# Fitting a minibinder to a GntR family regulator

The starting design is a 65-residue minibinder that rests a helix and a strand against its target, a DNA-binding transcriptional regulator of the GntR family from Actinomycetes. Nothing here was measured: structures and binding effects alike are computed predictions.

Target sequence: MEALRRLDADGLVVIVPQVGCRVATYDACDISNFFAVFAAFEGGIAGVPAARRTEQDLQRLQEVHERIGSICVEPDEVRRGHGYRLLNREFHGVIHGMARSIIEEISLRMWDLSDFLISTAGPSRPLGSALERRHADHQSIYEALVSGDGAAARARMEEHVLDNVSLIRGDLSA

Starting binder sequence: MSHRRERVLRIYFPEELLEDPLELLIHAHDRAREELGVPYVREIFIRLLEDDRGRPYLEVTVEYD

Predicted complex (target, then binder):
């Protein structure tokens, strides 16, 4: 029950006393609006580290990226999805650390909502066919950070997050 | 025209998901669509219960087309 209260606070479920919990639903406009704001938010964070990233930060990010690559070929669909979600959090968490972001926990909640929407509002198995593209996006973001190009890091992260709307819809329709 | 159907499912899950409520939610949603053979559902209610051997499962009430 405590776990469900956390999901309720995050807007993923609605607790119905004495009955259980209802899984939240959002319409296409709500989803598009969320991702527009979320993309700007994560893009802004990704653009901050350019002058301050260290070799240790970049090595950590590379290590997480490689683990994501390994989980993308995991044959068990449940393990693949779960592992990817956790590693994706870690990847973006490293970027928040590089940016010295005091809002990482807010970001983690937004990633939870993102993954929830991708899984529940989109077509069957949306991540299965998209994992290679998402991994390539992570590589592109990593490369911008290696080169210290804050503007590229921002733009690539924005595009990466916005692509989730296309993934949910197959074709964007608002 | 769409029509409404409702089912109650018992969904077992890998024990590691007990510590990850979001993944439990995703798992329940995925399994419900798979078991019912539908691409989308209208509404899902979830309860975490135990069977008579103490094994946890999700009781999932699904409304769908």
């Amino acid at each position: 029950m405590e776990a469900l209260r956390r999901l309720d606070a995050d807007g993923l479920v609605v607790i119905v006393p004495q009955v259980g919990c209802r899984v939240a639903t959002y319409d296409a406009c709500d989803i598009s609006n969320f991702f527009a704001v979320f993309a700007a938010f994560e893009g802004g964070i990704a653009g901050v580290p350019a002058a301050r990233r260290t070799e240790q930060d970049l090595q950590r990010l590379q290590e997480v990226h490689e683990r994501i690559g390994s989980i993308c070929v995991e044959p068990d669909e449940v393990r693949r999805g779960h592992g990817y979600r956790l590693l994706n959090r870690e990847f973006h968490g490293v970027i928040h650390g590089m940016a010295r972001s005091i809002i990482e926990e807010i970001s983690l909640r937004m990633w939870d909502l993102s993954d929830f929407l991708i899984s529940t509002a989109g077509p069957s198995r949306p991540l299965g066919s998209a994992l290679e593209r998402r991994h390539a996006d992570h590589q592109s973001i990593y490369e911008a950070l290696v080169s210290g190009d804050g503007a590229a890091a921002r733009a690539r992260m924005e595009e990466h997050v916005l692509d989730n709307v296309s993934l949910i819809r197959g074709d964007l329709s608002a | 025209m769409s029509h409404r159907r409702e089912r109650v499912l018992r969904i077992y899950f890998p024990e590691e998901l007990l510590e990850d409520p979001l993944e439990l939610l995703i798992h329940a949603h995925d399994r419900a669509r798979e078991e019912l053979g539908v691409p989308y559902v209208r509404e899902i209610f979830i309860r975490l219960l135990e069977d008579d051997r103490g094994r946890p499962y999700l009781e999932v009430t699904v409304e769908y087309d």

The binder's first helix lies across a hydrophobic patch around target Leu7, Val23 and Phe116, bordered by the polar His82, Arg85 and Ser119. Its second strand pairs with the backbone of target Cys21 and Val23. Each round mutates the parent, meaning the best binder so far, and only an improvement replaces it.

## The helix face and its neighbors

Q: Binder Glu23 touches target His82 and forms a salt bridge with Arg85. What does E23L do?

A: Predicted affinity is lower. Leucine still reaches His82, but it cannot pair with a charge, so the missing salt bridge is the likely cost.

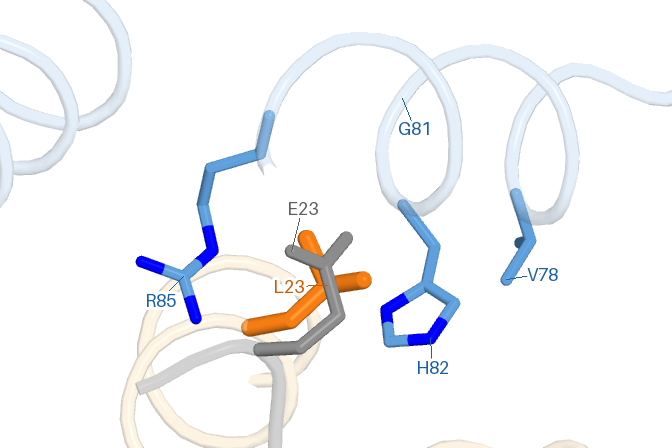
E23L near target His82 and Arg85, with the old side chain gray, the new one orange and target residues blue. These views use one predicted model apiece and draw its polar contacts as dashes; the text goes by what most predictions agree on, which may be fewer bonds.

Q: Binder Leu25 nestles among target Leu7, Val13, Val23 and Phe116, while binder Ile44 pairs with Val23. How do L25I and I44A fare together?

A: The variant ties with the parent in silico. Ile25 keeps only Val13 and Val23, while Ala44 retains its contact and its backbone hydrogen bond, which needs no particular side chain. The mutations could be individually neutral or could cancel out.

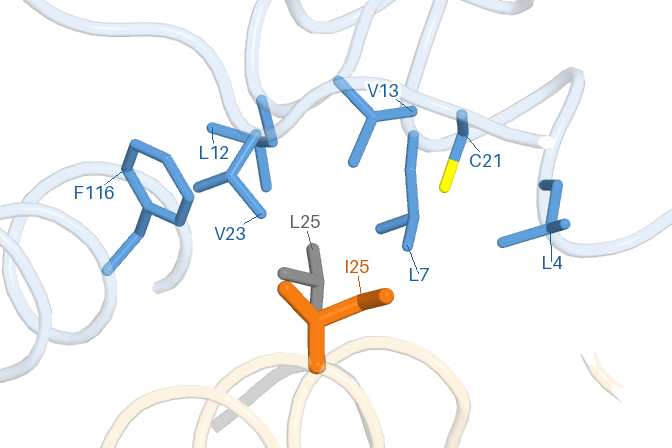
L25I among target Leu7, Val13, Val23 and Phe116.

Q: Binder Pro21 meets target Ala3 and Leu7, and binder Phe45 lies against target Val19 and Arg22. What follows from P21W with F45D?

A: Predicted affinity is about the same. Trp21 additionally reaches target Leu4, and Asp45 trades Val19 for a salt bridge with Arg22. Other contacts come and go, so gains may offset losses.

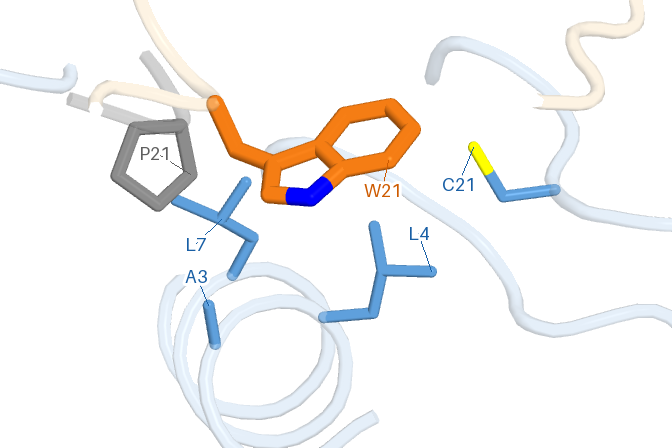
P21W beside target Ala3, Leu4 and Leu7.

Q: Binder Leu25 occupies the hydrophobic patch, and its neighbor Ile26 touches target Ser119. What about L25M with I26R?

A: This pair underperforms severely in silico. The binder cannot be placed reliably, leaving no contacts to interpret. An arginine near target Arg85 might be repelled, but neither mutation is tested alone.

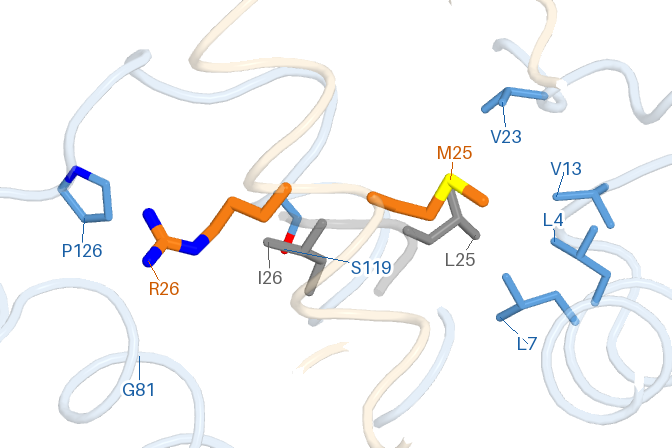
L25M and I26R with target Leu7, Val13, Val23 and Ser119.

Q: How does I26V, which shortens the binder side chain resting on target Ser119, compare?

A: It underperforms the parent in silico. Valine still touches Ser119, so the contacts do not explain the drop, though one carbon fewer may make a looser fit.

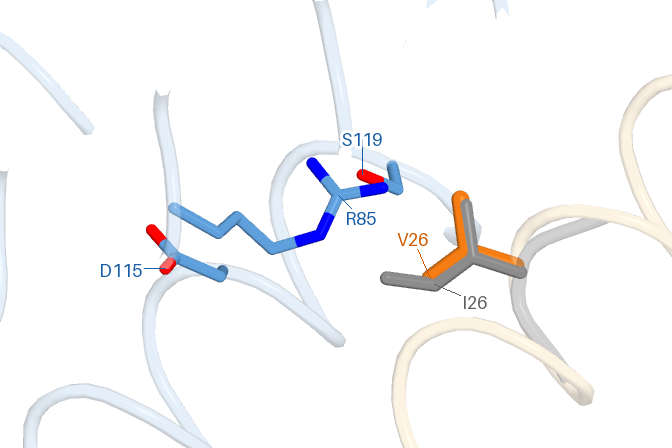
I26V near target Arg85, Asp115 and Ser119.

Q: Binder Leu22 sits against target Arg85, Asp112 and Phe116, and binder Phe45 against target Val19 and Arg22. What happens with L22R and F45D?

A: Predicted affinity is far lower. Arg22 of the binder forms salt bridges with target Asp112 and Asp115, but leaves Phe116 and approaches the positive Arg85 and Arg89. Asp45 again pairs with the target's own Arg22. Since F45D is tolerated alongside P21W, suspicion falls on L22R, without proof.

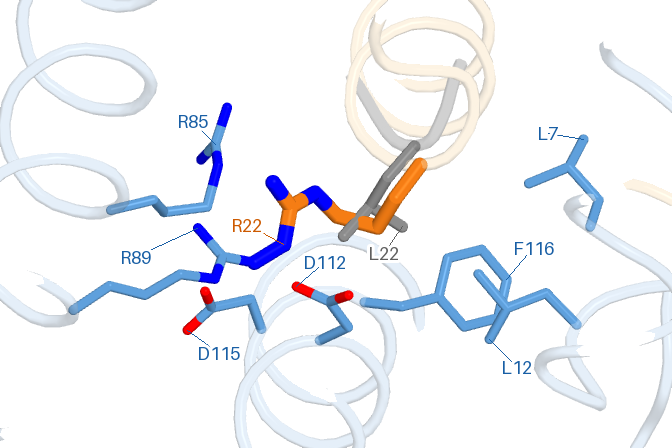
L22R among target Arg85, Arg89, Asp112, Asp115 and Phe116.

Q: Binder Leu25 touches target Leu7, Val13, Val23 and Phe116, whereas binder Leu48 has no consistent partner. What do L25I and L48F bring?

A: The pair outperforms the parent in silico and is carried forward. Ile25 gives up Leu7, Phe48 reaches target Leu4, and binder Glu34 gains a salt bridge with target Arg125. A better hydrophobic fit is plausible, though the credit cannot be divided.

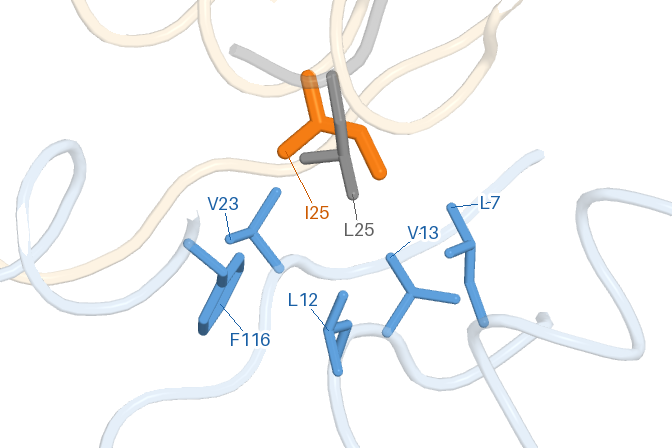
L25I with target Leu7, Leu12, Val13, Val23 and Phe116.

## The paired strand and the loop before the helix

Q: Binder Glu43 lies along target Arg22 and pairs with its charge. What is the effect of E43I?

A: Predicted affinity hardly moves. Ile43 only grazes target Val23, while binder Glu23 gains a salt bridge with target Arg125. The original bridge may be worth little, or may be compensated.

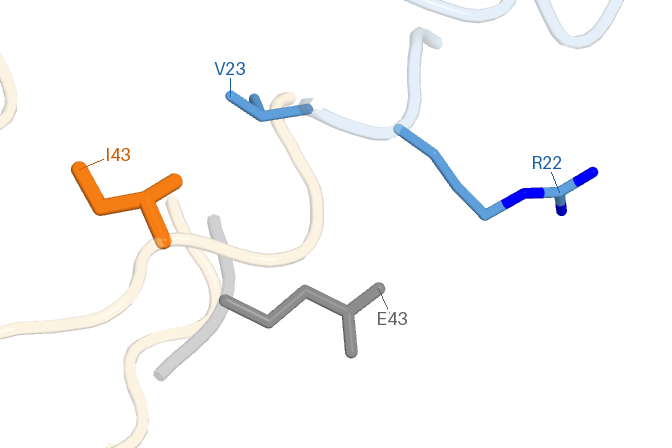
E43I beside target Arg22 and Val23.

Q: Binder Leu17 leans on target His82, and binder Pro21 on target Ala3 and Leu7. Where do L17A and P21Q lead?

A: They lead to lower predicted affinity. Ala17 makes no lasting contact, and Gln21 exchanges Leu7 for target Leu4. Lost hydrophobic contact at either site could be responsible, as could losing proline's rigidity at the start of the helix.

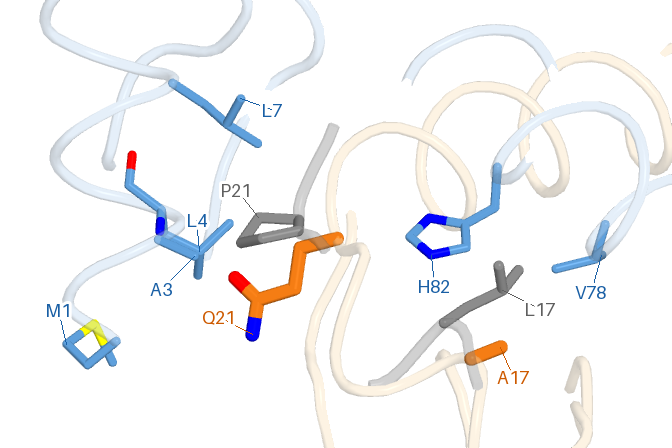
P21Q and L17A with target Ala3, Leu4, Leu7 and His82.

Q: In this parent, Phe45 spreads over target Val16 and the stretch from Val19 to Arg22. How does F45T do?

A: It matches the parent in silico. Threonine only brushes Val19, Cys21 and Arg22, while binder Arg47 settles against Val19. The ring's broad footprint apparently adds less than its size suggests.

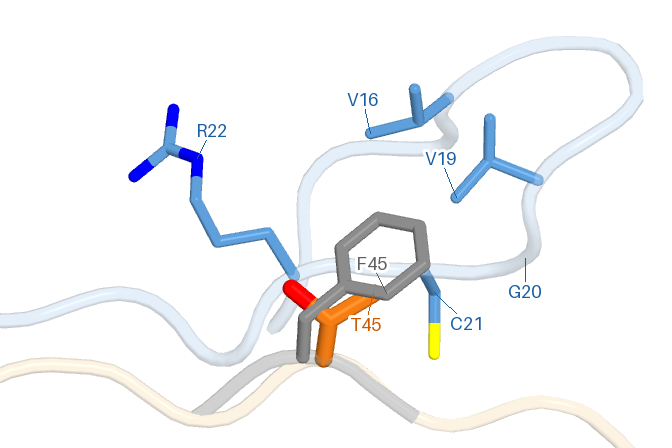
F45T by target Val16, Val19, Gly20, Cys21 and Arg22.

Q: Pro14, in the binder's loop, just skims target Val78. What comes of P14L?

A: Predicted affinity is essentially unchanged. Leu14 contacts target Val78 and Arg79, and binder Glu16 forms a salt bridge with Arg79. These additions may be too peripheral to matter.

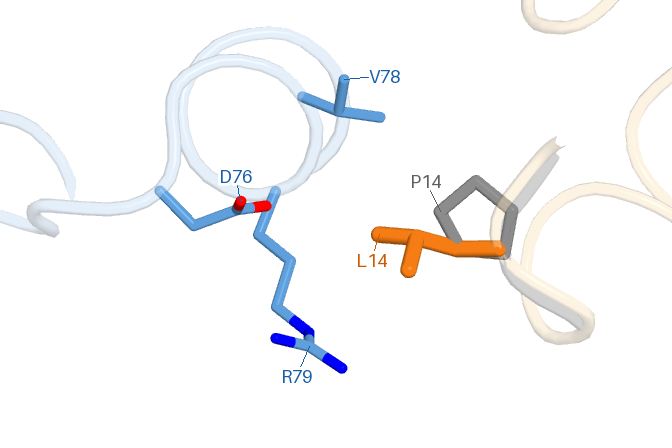
P14L near target Asp76, Val78 and Arg79.

Q: Binder Ile44 both touches target Val23 and hydrogen-bonds to its backbone. What does I44V change?

A: Predicted affinity is higher, and Val44 joins the parent. Both interactions persist, and binder Glu16 gains a salt bridge with target Arg79. The local contacts offer no clear explanation; perhaps valine fits more easily while keeping the branching that suits a strand.

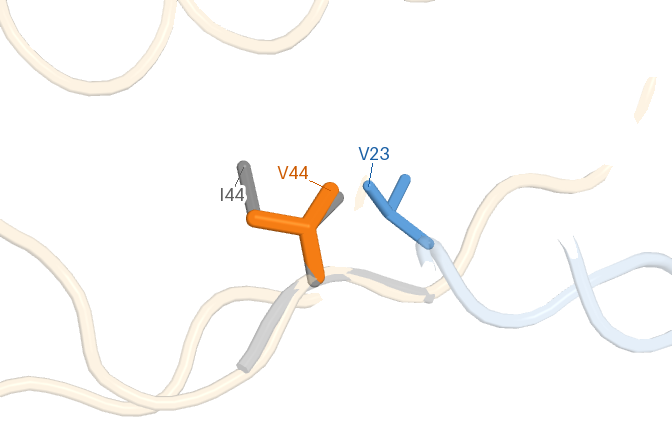
I44V against target Val23.

Q: Binder Arg47 makes only glancing contact with target Val19. How does R47Y turn out?

A: The mutant underperforms in silico. Tyr47 reaches target Val16 and Gly20, and binder Phe48 adds a backbone hydrogen bond to Val19. However, binder Asp20 and Leu22 lose contacts around target His82 and Arg85, so gains along the strand may come at a cost elsewhere.

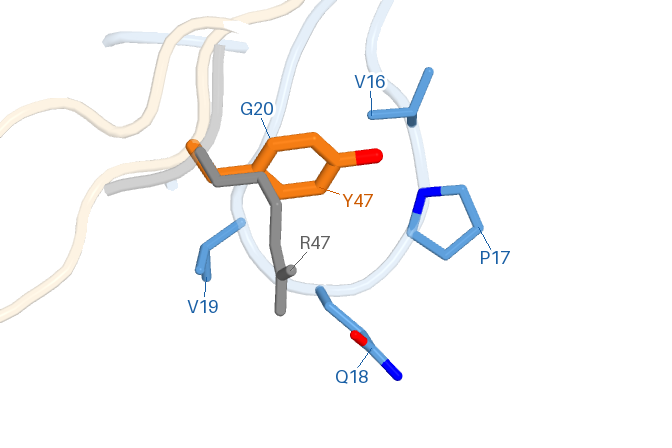
R47Y beside target Val16, Val19 and Gly20.

## The helix end and the strand alongside

Q: Binder Arg33 hydrogen-bonds to the backbone of target Ser119 and Gly122 and touches Ser124. What does R33K do?

A: It outperforms in silico and becomes the parent. Lysine preserves those interactions and adds target Pro123. Binder Ile25 and Ile26 pick up target Phe116 and Arg85 respectively, although binder Asp20 lets go of His82 and Arg85. The compact amine may suit these backbone oxygens and let the helix seat better.

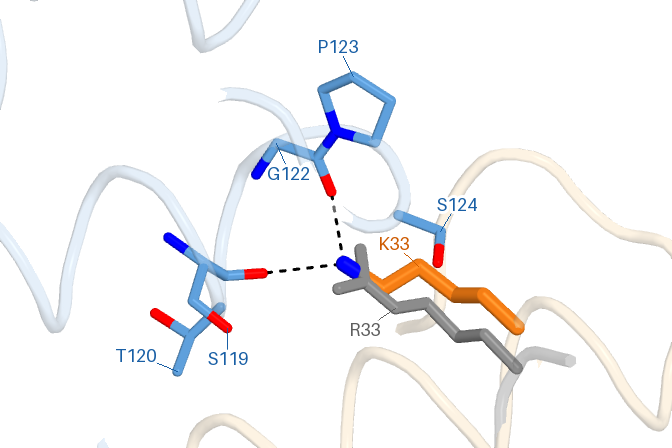
R33K with target Ser119, Gly122, Pro123 and Ser124.

Q: Binder Val44 sits against target Val23, their backbones bonded. What is the result of V44Y?

A: Predicted affinity is much lower. Tyr44 keeps both interactions, but binder His29 loses Val23, and binder Pro21 and Asp30 also shed contacts. The bulky ring probably disturbs how the helix sits.

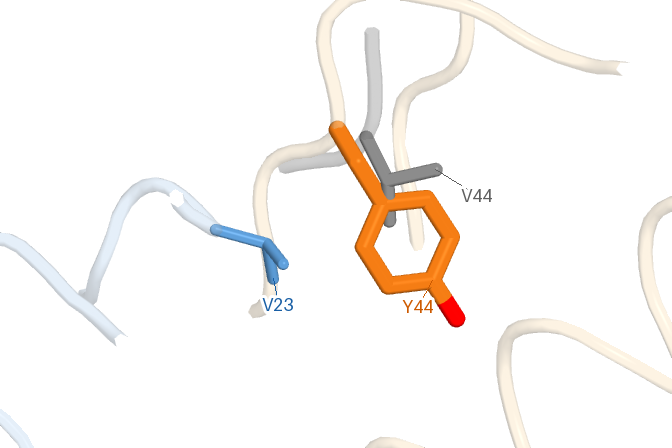
V44Y against target Val23.

Q: Binder Phe48 now rests on target Cys21. How does F48K compare?

A: The two designs are about level in silico. Lys48 finds no stable partner, while binder Arg47 hydrogen-bonds to the backbone of target Val19. The ring seems dispensable in this parent.

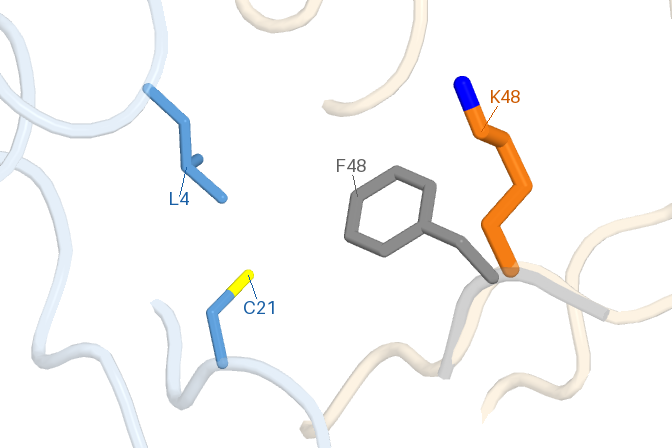
F48K near target Leu4 and Cys21.

Q: Binder Ile25 contacts target Val23 and Phe116, and binder Arg47 grazes target Val19 and Gly20. What happens with I25L and R47M?

A: Together they underperform in silico. Leu25 touches target Leu7, Val13 and Phe116 but not Val23, and Met47 stays as marginal as arginine. This fits a preference for isoleucine at 25, but both replacements of Arg47 also accompany a drop, so the cause remains open.

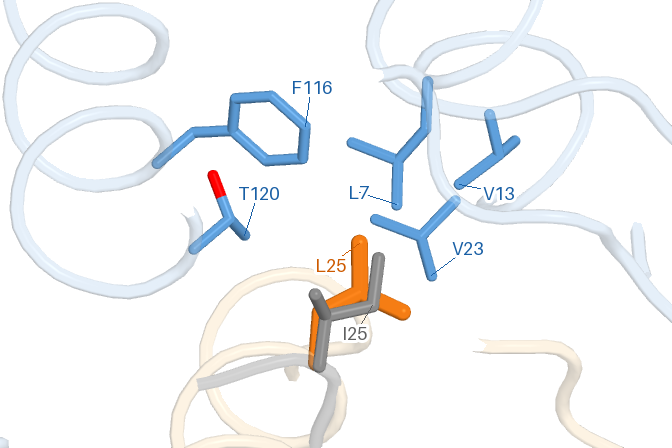
I25L among target Leu7, Val13, Val23 and Phe116.

Q: Binder Lys33 bonds to the backbone of target Ser119 and Gly122, while binder Phe45 covers target Val16 and Val19 through Arg22. What about K33H with F45Q?

A: The variant underperforms by a wide margin in silico. His33 keeps target Gly122 and Ser124 but loses Ser119 and Pro123, and Gln45 retains only Arg22. Because position 45 tolerates threonine, histidine's shorter reach is a reasonable suspect, though it is not isolated.

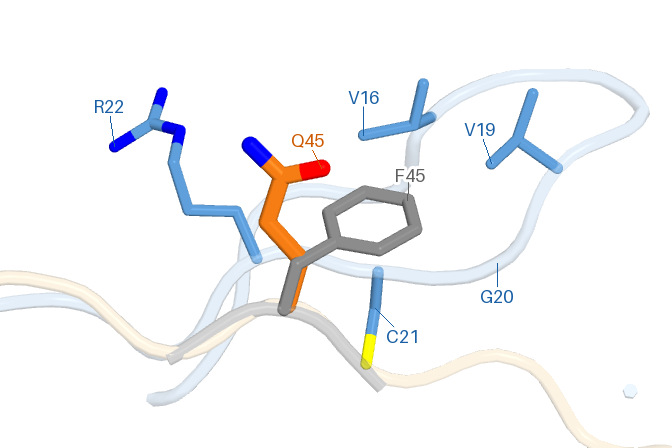
F45Q by target Val16, Val19, Gly20, Cys21 and Arg22.

Q: Binder Glu34 hydrogen-bonds to target Ser124 and pairs with Arg125, while lying near the negative Glu77. What follows from E34L?

A: Predicted affinity stays about the same, so the parent is kept. Leu34 has no consistent contact, and binder Asp30 also loses its bridge to Arg125. Relief from repulsion by Glu77 may balance the lost attractions.

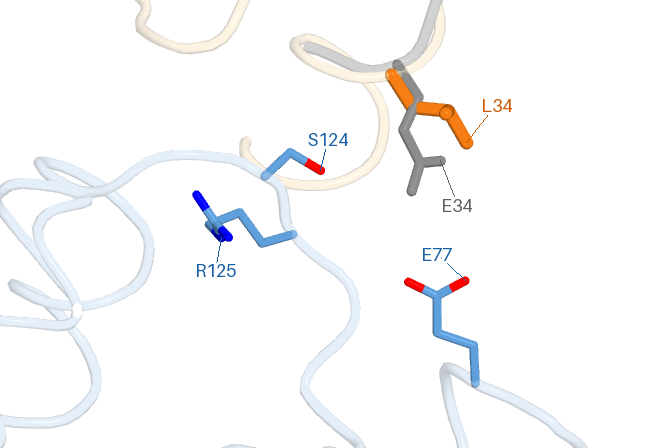
E34L near target Glu77, Ser124 and Arg125.

## The whole interface

The best design carries L25I, R33K, I44V and L48F. Its interface is confidently modelled, and its predicted affinity is far higher than that of the starting design.

Final binder sequence: MSHRRERVLRIYFPEELLEDPLELIIHAHDRAKEELGVPYVREVFIRFLEDDRGRPYLEVTVEYD

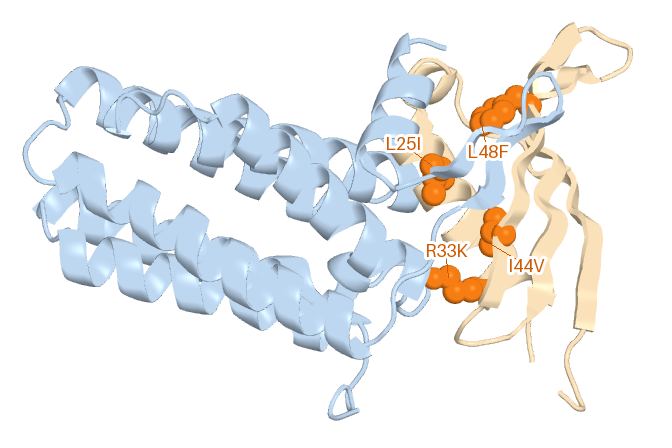
The final complex, with the target pale blue, the binder pale orange and side chains that differ from the start as orange spheres.

Along the binder's helix, the predictions favor a hydrophobic face with charged edges. Ile26 is preferred to valine against target Ser119, and paired mutations suggest keeping Leu22 and Ile25 against target Phe116, along with binder Leu17 and Pro21. Position 23 does best with an acid facing target Arg85, and position 33 with a lysine reaching the backbone of target Ser119 and Gly122.

Along the strand, they favor backbone pairing from binder positions 44 and 46 to target Val23 and Cys21, with a compact valine at 44 and arginine retained at 47. Binder positions 14, 34, 43, 45 and 48 each accept a very different side chain, so their contacts appear less important.

The predictions argue against a bulky ring at 44, losing the charge at 23 and, less certainly, arginine at 22 or 26 or histidine at 33.